# Shaping an antibody around an arginine-bearing loop

An arginine, long and positively charged, stood out among the prolines and leucines of a loop in a flavin reductase from Plantactinospora. This protein was the target for an antibody Fv, the paired variable domains of a heavy and a light chain. All structures and binding changes described here were computed, not measured in the lab.

Target: MNINEPGRPHVPLRPLWLCRSCTAAWPCPTARNRLPVEYHADPVGLHRYLAAMLQAAIDDLYRLSPDPGPDPAIMYARFLAWVRPRLLITRARLRIDASGNWCRPRGGPPSAKPRTGGEMPGGPD

Starting antibody: VH: QVQLVQSGAEVKKPGSSVKVSCKASGGTSSNYQIHWVRQAPGQGLEWMGIILPESGLKYYNQRFKGRVTITADESTSTAYMELSSLRSEDTAVYYCARQDGGNWSKMVLYVWGQGTLVTVSS VL: DIVMTQTPLSLSVTPGQPASISCRSSQSLELGGGETYLHWYLQKPGQSPQLLIYEDKKRASGVPDRFSGSGSGTDFTLKISRVEAEDVGVYYCMQSEEALQTFGQGTKLEIK

Co-folded model of the target and the binder:
């Protein structure tokens, strides 16, 4: 976990879990838009990263307000529930934007990126 | 433009508590923060804590050792700071401050209340 | 806690002359991507503090361009190119890199 990585704003301010850039609850709208792009080739990695962040957030927020502590369903929705739908949309968009040609059907195995000139399929994601 | 109006000056005995109010007017931003800062006579500024009124999330300066409690009532747009077990060194002007929306470091204290003098004396 | 150290603590300046106030933090106030968590406030006599400069270099609304901030990492400077009588007061730097916010001790500016 490297919150000091160059050129990566919209990271959490602990223990409040506000976005350092826009102060919305983290993951903020911008982080939710950027992370699926960043992890388009590693969807399992994105889930693992956000699950670790979810655990850290629960621990911090419970320490700040232990009775009642953070609601697990609300925290899951905040950190994880949006991820899979966003990844599917992002991967479909990137295949279209990257090639300008045909897209693979959603939910199929990754394939080679289509080449200029109308060839399919594309590479693995 | 958001304005913050605080309750009036108070004189308190050692060992008692004080509760200062801070009412916001003229703004309707979401995702805002209320901070409390105090200033002893002739001294600098000391940050006491923060509340996010919409979530109720709070964070305190540990130097006050659990003596400070910050709350908010969104229905009246009012935040409160209560300091218990008062000592003479708690004599200070107490300010509330609020960030304005849209800045990327919203922990910036853009709008300040007028201050509330709390005097602790026997 | 991040300790903020200002120098000088007091400054007496002839009107029209420049002034410079230094602020040093015990930890870096910069993160990658160019974000800086150092801010300046002015407290005029008998008034509440007011925001002057945020994120080291950005002037708050209504602040004259004779005020400027510079610096990086742990060392920051507030400059006033030509001091005016209305600039009298105490200047504070503040860090927001951590949730626990801290101020410098203050620098009192007086007109000579």
């Amino acid at each position: 976990m490297n919150i000091n990585e160059p050129g990566r704003p919209h990271v959490p301010l602990r223990p409040l879990w506000l976005c350092r850039s826009c102060t919305a609850a983290w993951p903020c709208p911008t982080a939710r838009n950027r992370l699926p792009v960043e992890y388009h080739a590693d969807p399992v990695g994105l889930h693992r990263y956000l699950a670790a962040m979810l655990q850290a957030a629960i621990d911090d927020l419970y320490r700040l307000s232990p009775d009642p502590g953070p609601d697990p369903a609300i925290m899951y929705a905040r950190f994880l529930a949006w991820v899979r739908p966003r990844l599917l949309i992002t991967r479909a968009r990137l295949r279209i934007d990257a090639s300008g040609n045909w897209c693979r059907p959603r939910g199929g195995p990754p394939s080679a990126k289509p080449r200029t000139g109308g060839e399919m399929p594309g590479g693995p994601d | 433009q958001v304005q913050l109006v605080q309750s009036g000056a108070e004189v308190k005995k050692p060992g008692s508590s004080v509760k200062v109010s801070c009412k916001a007017s003229g703004g309707t931003s979401s995702n805002y923060q209320i901070h409390w800062v105090r200033q002893a006579p002739g001294q600098g500024l000391e940050w006491m804590g923060i509340i996010l009124p919409e979530s109720g999330l709070k964070y305190y300066n540990q130097r006050f050792k659990g003596r400070v409690t910050i709350t908010a009532d969104e229905s009246t747009s009012t935040a409160y700071m209560e300091l218990s077990s008062l000592r003479s060194e708690d004599t200070a002007v107490y300010y509330c401050a609020r960030q304005d929306g849209g800045n990327w470091s919203k922990m910036v204290l853009y709008v300040w209340g007028q201050g509330t003098l709390v005097t602790v004396s026997s | 806690d991040i300790v903020m150290t200002q120098t000088p603590l007091s400054l007496s300046v002839t009107p029209g002359q420049p002034a410079s106030i230094s602020c040093r933090s015990s930890q870096s106030l910069e993160l990658g991507g160019g974000e800086t968590y150092l801010h300046w406030y002015l407290q005029k006599p008998g008034q509440s503090p007011q925001l002057l400069i945020y994120e080291d270099k950005k002037r708050a609304s209504g602040v004259p361009d004779r005020f400027s901030g510079s610096g990086s990492g742990t060392d920051f400077t507030l400059k006033i190119s030509r001091v005016e009588a209305e600039d009298v007061g105490v200047y504070y730097c503040m860090q927001s890199e951590e949730a626990l916010q801290t101020f410098g001790q203050g620098t009192k500016l007086e007109i000579k």

Residues are numbered sequentially along each chain, without an antibody numbering scheme.

In the starting model, that arginine, target Arg20, formed a salt bridge with light-chain Glu97 and rested against light-chain Tyr37. Heavy-chain Leu57 and Tyr59, in the binding loop CDR-H2, covered a hydrophobic patch around target Leu16 and Leu64.

## Design 1

Heavy-chain Leu52 to Ile did essentially nothing to predicted binding relative to the starting antibody. The CDR-H2 leucine had leaned on target Leu18, whereas isoleucine found no lasting partner, suggesting that this contact was dispensable. The mutation was not kept.

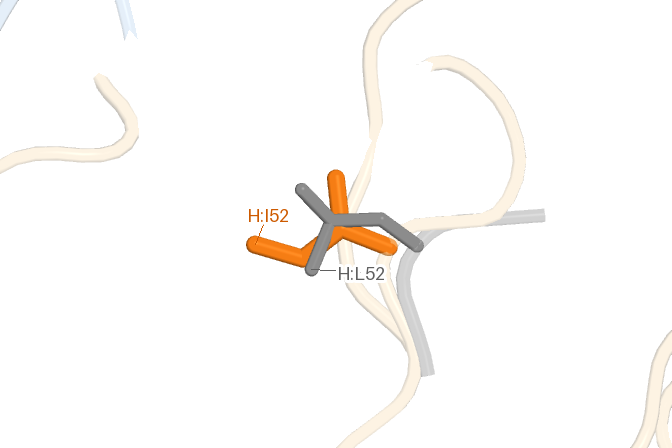
Heavy-chain Leu52 to Ile, with the old side chain gray and the new one orange; target residues, blue in close-ups, are too distant to appear. Each close-up shows one of several predicted models, with close polar atoms joined by dashes; the discussion ignores those that don't recur across predictions.

## Design 2

The predicted effect of heavy-chain Tyr59 to Arg and Lys106 to Ala, with light-chain Tyr37 to Gln, was much weaker binding. Tyr59 had covered target Pro15, Leu16 and Leu64, while Lys106 met target Thr23 and Tyr37 met target Arg20. No reliable complex emerged. Losing two aromatic surfaces was a plausible cause, but no mutation could be singled out.

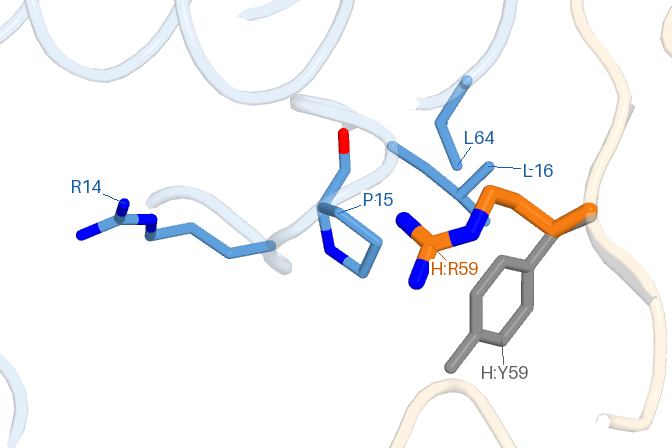
Heavy-chain Tyr59 to Arg, with target Arg14, Pro15, Leu16 and Leu64.

## Design 3

Heavy-chain Leu52 to Glu was predicted to enhance affinity, making this the best design so far. Glutamate only grazed target Leu18 and Thr23, but heavy-chain Gln33 and Leu57 now settled against Leu18, and Gln33 hydrogen-bonded to the Thr23 backbone. Since isoleucine had given up the Leu18 contact without benefit, the gain probably came through these neighbors.

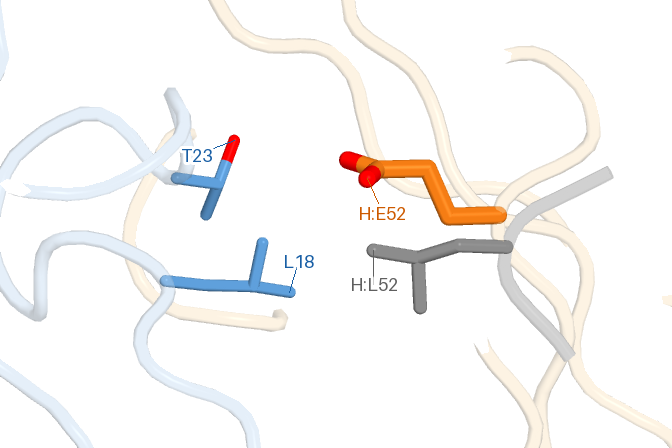
Heavy-chain Leu52 to Glu, with target Leu18 and Thr23.

## Design 4

Built from design 3, the variant with heavy-chain Asn31 to Lys and Met107 to Asp was the weaker predicted binder. In CDR-H1, position 31 traded contact with target Ala24 for hydrogen bonds to Cys22 and Thr23. In CDR-H3, position 107 left target Leu13 for salt bridges with Arg8 and Arg20.

The antibody shifted, losing the new heavy-chain Gln33 contacts and the contact between heavy-chain Leu57 and target Leu16. The added polar bonds may not have repaid the lost packing.

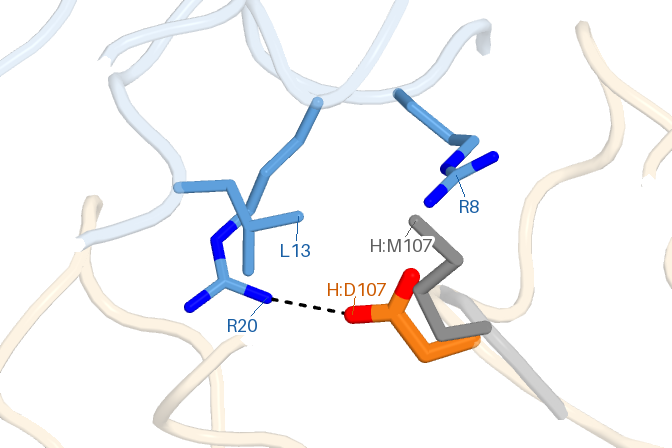
Heavy-chain Met107 to Asp, with target Arg8, Leu13 and Arg20.

## Design 5

Heavy-chain Asn31 to Asp and Tyr59 to Ala, with light-chain Gly34 to Tyr, sharply reduced predicted binding relative to design 3. Asn31 had touched target Ala24, and Gly34 had no regular partner. The variant could not be placed with confidence. As in design 2, suspicion fell on removing the Tyr59 ring from its hydrophobic patch, although neither design isolated that change.

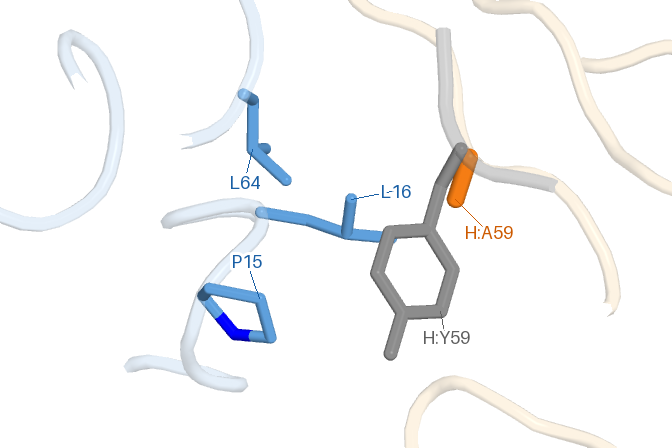
Heavy-chain Tyr59 to Ala, with target Pro15, Leu16 and Leu64.

## Design 6

The expected effect of heavy-chain Lys106 to Leu and light-chain Gly34 to Arg was stronger binding, and both were carried forward. Lysine had only skimmed target Arg20, Ser21 and Thr23. Leucine nestled against Leu13, Leu18 and Thr23, giving two target leucines a hydrophobic partner.

Light-chain Arg34 in CDR-L1 came near target Arg115, a potentially repulsive pairing, so leucine seemed the likelier contributor. Light-chain Glu35 and Glu55 also gained salt bridges to target Arg8.

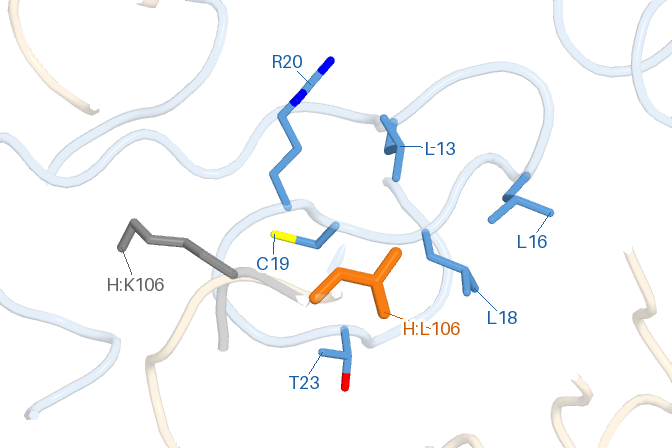
Heavy-chain Lys106 to Leu, with target Leu13, Leu18, Arg20 and Thr23.

## Design 7

Heavy-chain Lys58 to Ile and Leu106 to His made a strongly affinity-reducing pair in the prediction. Lys58 had merely brushed target Leu64, whereas Leu106 had sat against the loop's leucines. A polar histidine ring may have suited that spot poorly, though there was no trustworthy structure to confirm it.

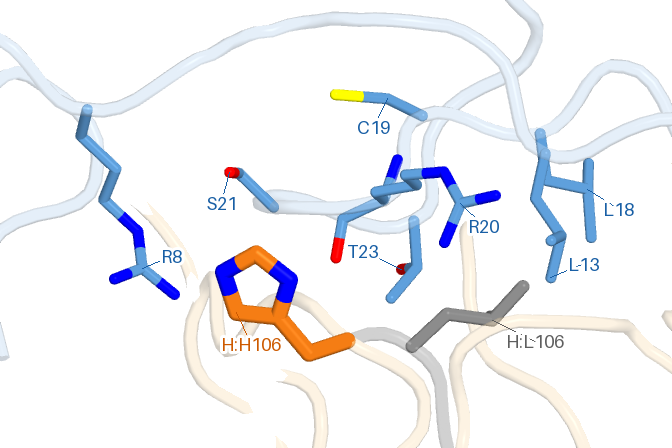
Heavy-chain Leu106 to His, with target Leu13, Leu18, Arg20 and Thr23.

## Design 8

Adding heavy-chain Asn103 to Thr and light-chain Tyr37 to Phe and Ala99 to Leu to design 6 gave a far weaker predicted binder. Asn103 had touched target Met1, and Tyr37 had supported target Arg20. Ala99, in CDR-L3, had fitted against target Leu13 and Leu16, where leucine might have been too bulky. Without a dependable model of the complex, the cause stayed open.

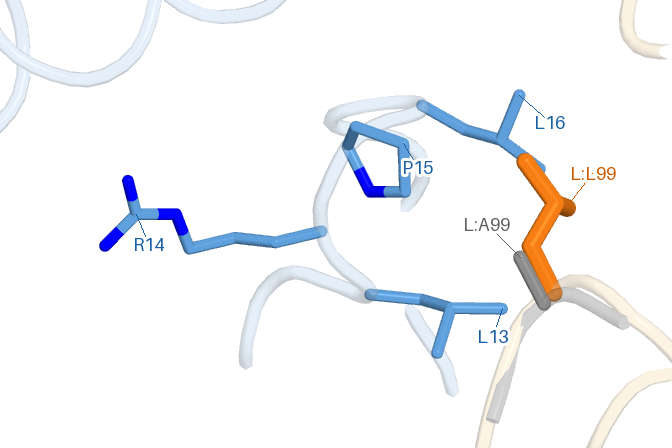
Light-chain Ala99 to Leu, with target Leu13, Arg14, Pro15 and Leu16.

## Design 9

Heavy-chain Asn103 to Asp and Leu106 to Gln reduced modelled binding relative to design 6. Position 103 moved from target Met1 to Ile3. Glutamine let go of target Leu13 and Leu18 and made the same glancing contacts as the original lysine, again suggesting that position 106 was best left hydrophobic.

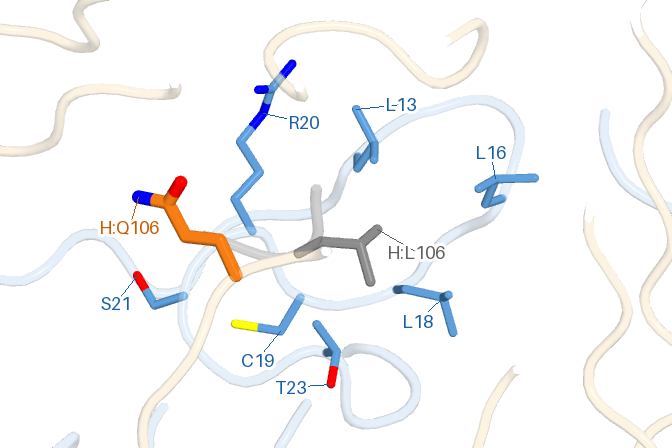
Heavy-chain Leu106 to Gln, with target Leu13, Leu18, Arg20, Ser21 and Thr23.

## Design 10

With heavy-chain Asn103 to Leu and light-chain Gly32 to Arg and Glu35 to Ile, the predicted effect was stronger binding. This became the best design so far. Leu103 lost touch with the target, while Arg32 lightly reached target Pro9 and Val11, which glycine had not.

Ile35 kept the contact with target Pro9 and replaced the Arg8 salt bridge with packing, plausibly along the arginine's hydrocarbon stem. Heavy-chain Ser105 and Leu106 gained contacts with target Ser21 and Arg20, respectively, while hydrogen bonds around Thr23 were rearranged. The credit could not be divided among the three mutations.

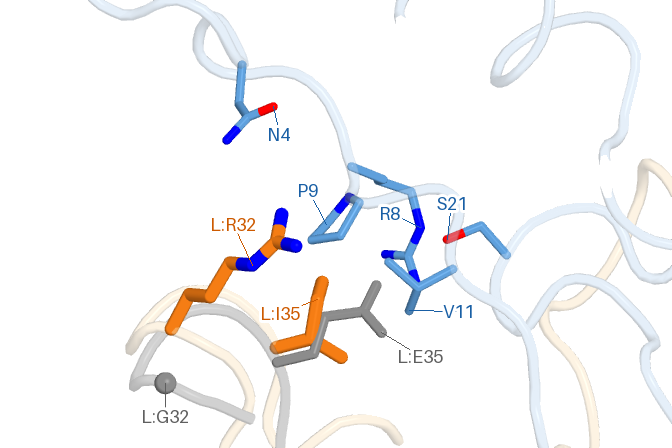
Light-chain Glu35 to Ile and Gly32 to Arg, with target Arg8, Pro9 and Val11.

## Design 11

Heavy-chain Ser105 to Glu, with light-chain Tyr37 to Phe and Glu97 to Tyr, was computed to be a strongly affinity-reducing change. Position 105 went from resting on target Ser21 to hydrogen-bonding with it and forming a salt bridge to Arg8. Phe37 still lay against target Arg20, and Tyr97 kept the backbone hydrogen bond to it. Tyrosine could not replace the Glu97 salt bridge, however, which may have been the costliest loss.

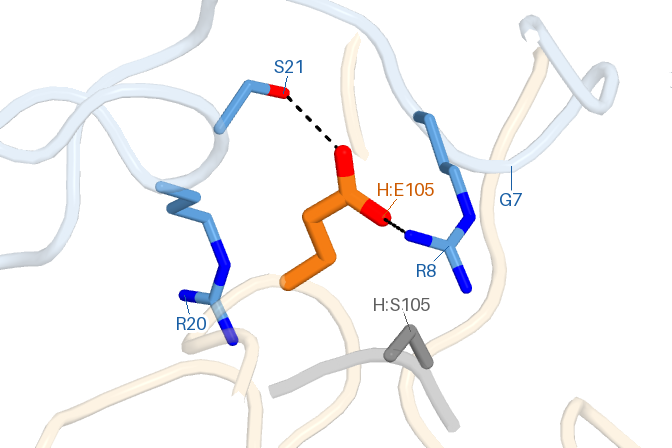
Heavy-chain Ser105 to Glu, with target Gly7, Arg8, Arg20 and Ser21.

## Design 12

Built from design 10, the variant with heavy-chain Ser105 to Glu and Met107 to Thr was predicted to bind more weakly. These positions had touched target Ser21 and Leu13, but both now engaged Arg20, through a salt bridge and a hydrogen bond, respectively. Light-chain Glu97 lost its own bridge. The new glutamate may simply have displaced an existing partner, while threonine sacrificed hydrophobic contact.

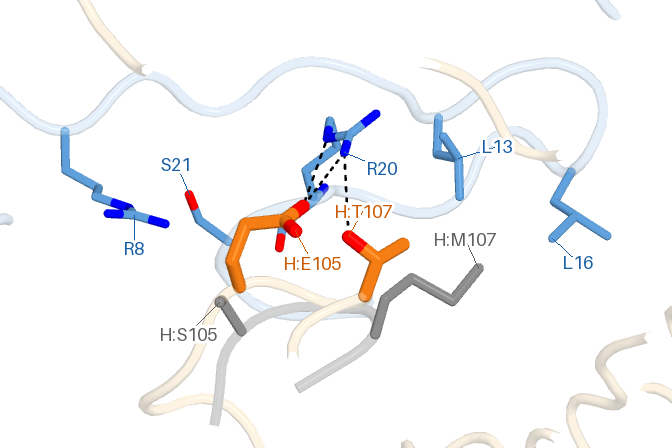
Heavy-chain Ser105 to Glu and Met107 to Thr, with target Leu13, Arg20 and Ser21.

## Design 13

Light-chain Leu31 to Tyr left predicted binding essentially unchanged and was not kept. The larger CDR-L1 side chain retained target Pro9 and also reached Val11, but that extra contact apparently counted for little.

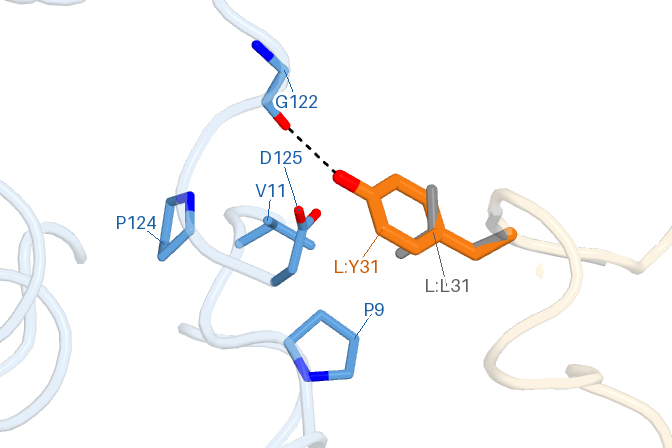
Light-chain Leu31 to Tyr, with target residues including Pro9 and Val11.

## Design 14

Light-chain Leu31 to Phe, Ile35 to Leu and Glu55 to Lys gave much weaker predicted binding than design 10. Position 31 moved from target Pro9 to Val11, and position 35 kept Pro9 but lost Arg8. The charge reversal at position 55, in CDR-L2, removed the salt bridge to target Arg8.

The antibody shifted, and heavy-chain Leu106 lost its backbone hydrogen bond with target Arg20. Releasing Arg8 from two partners may have loosened the wider interface.

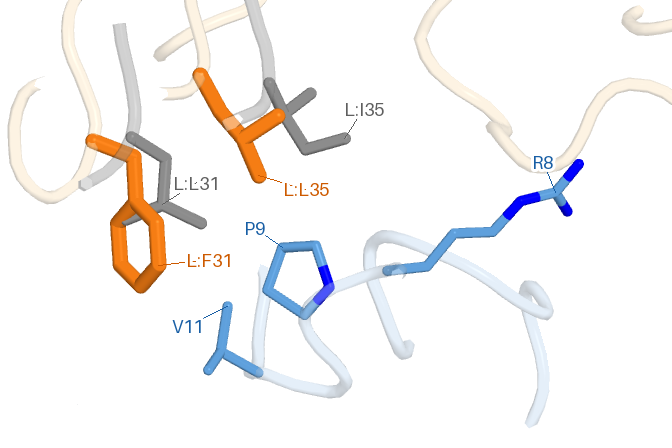
Light-chain Leu31 to Phe and Ile35 to Leu, with target Arg8, Pro9 and Val11.

## The resulting antibody

Design 10 was the best overall, with a confidently modelled interface and far better predicted binding than the start. It carried heavy-chain Leu52 to Glu, Asn103 to Leu and Lys106 to Leu, plus light-chain Gly32 to Arg, Gly34 to Arg and Glu35 to Ile.

Final antibody: VH: QVQLVQSGAEVKKPGSSVKVSCKASGGTSSNYQIHWVRQAPGQGLEWMGIIEPESGLKYYNQRFKGRVTITADESTSTAYMELSSLRSEDTAVYYCARQDGGLWSLMVLYVWGQGTLVTVSS VL: DIVMTQTPLSLSVTPGQPASISCRSSQSLELRGRITYLHWYLQKPGQSPQLLIYEDKKRASGVPDRFSGSGSGTDFTLKISRVEAEDVGVYYCMQSEEALQTFGQGTKLEIK

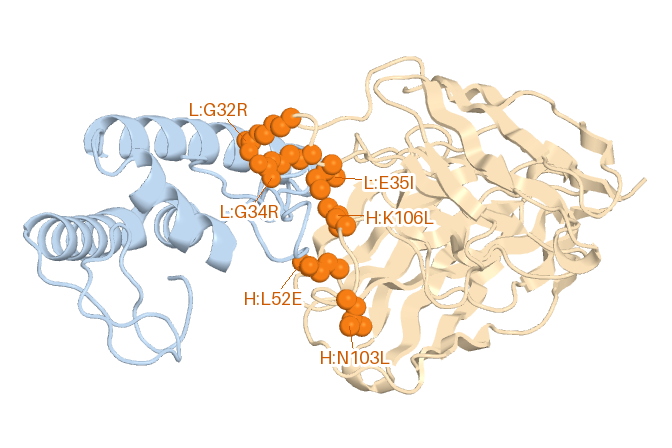
The final complex, with the target pale blue, the antibody pale orange and the mutated side chains as orange spheres.

## What this target wants

The predictions favored hydrophobic cover for the target's leucines: heavy-chain Leu106 and Met107 at Leu13, heavy-chain Leu57 at Leu16 and Leu18, and aromatic heavy-chain Tyr59 across Pro15, Leu16 and Leu64. Glutamate at heavy-chain position 52 was the only gain isolated by a single mutation.

Target Arg20 and Arg8 each fared best with one acidic partner plus packing: light-chain Glu97 and Tyr37 for the first, light-chain Glu55 and Ile35 for the second.

The predictions disfavored removing those acids or heavy-chain Tyr59, placing polar residues at heavy-chain 106 or 107, adding glutamate at heavy-chain 105, and possibly enlarging light-chain Ala99. These cautions all came from combined mutations, so each remained an inference.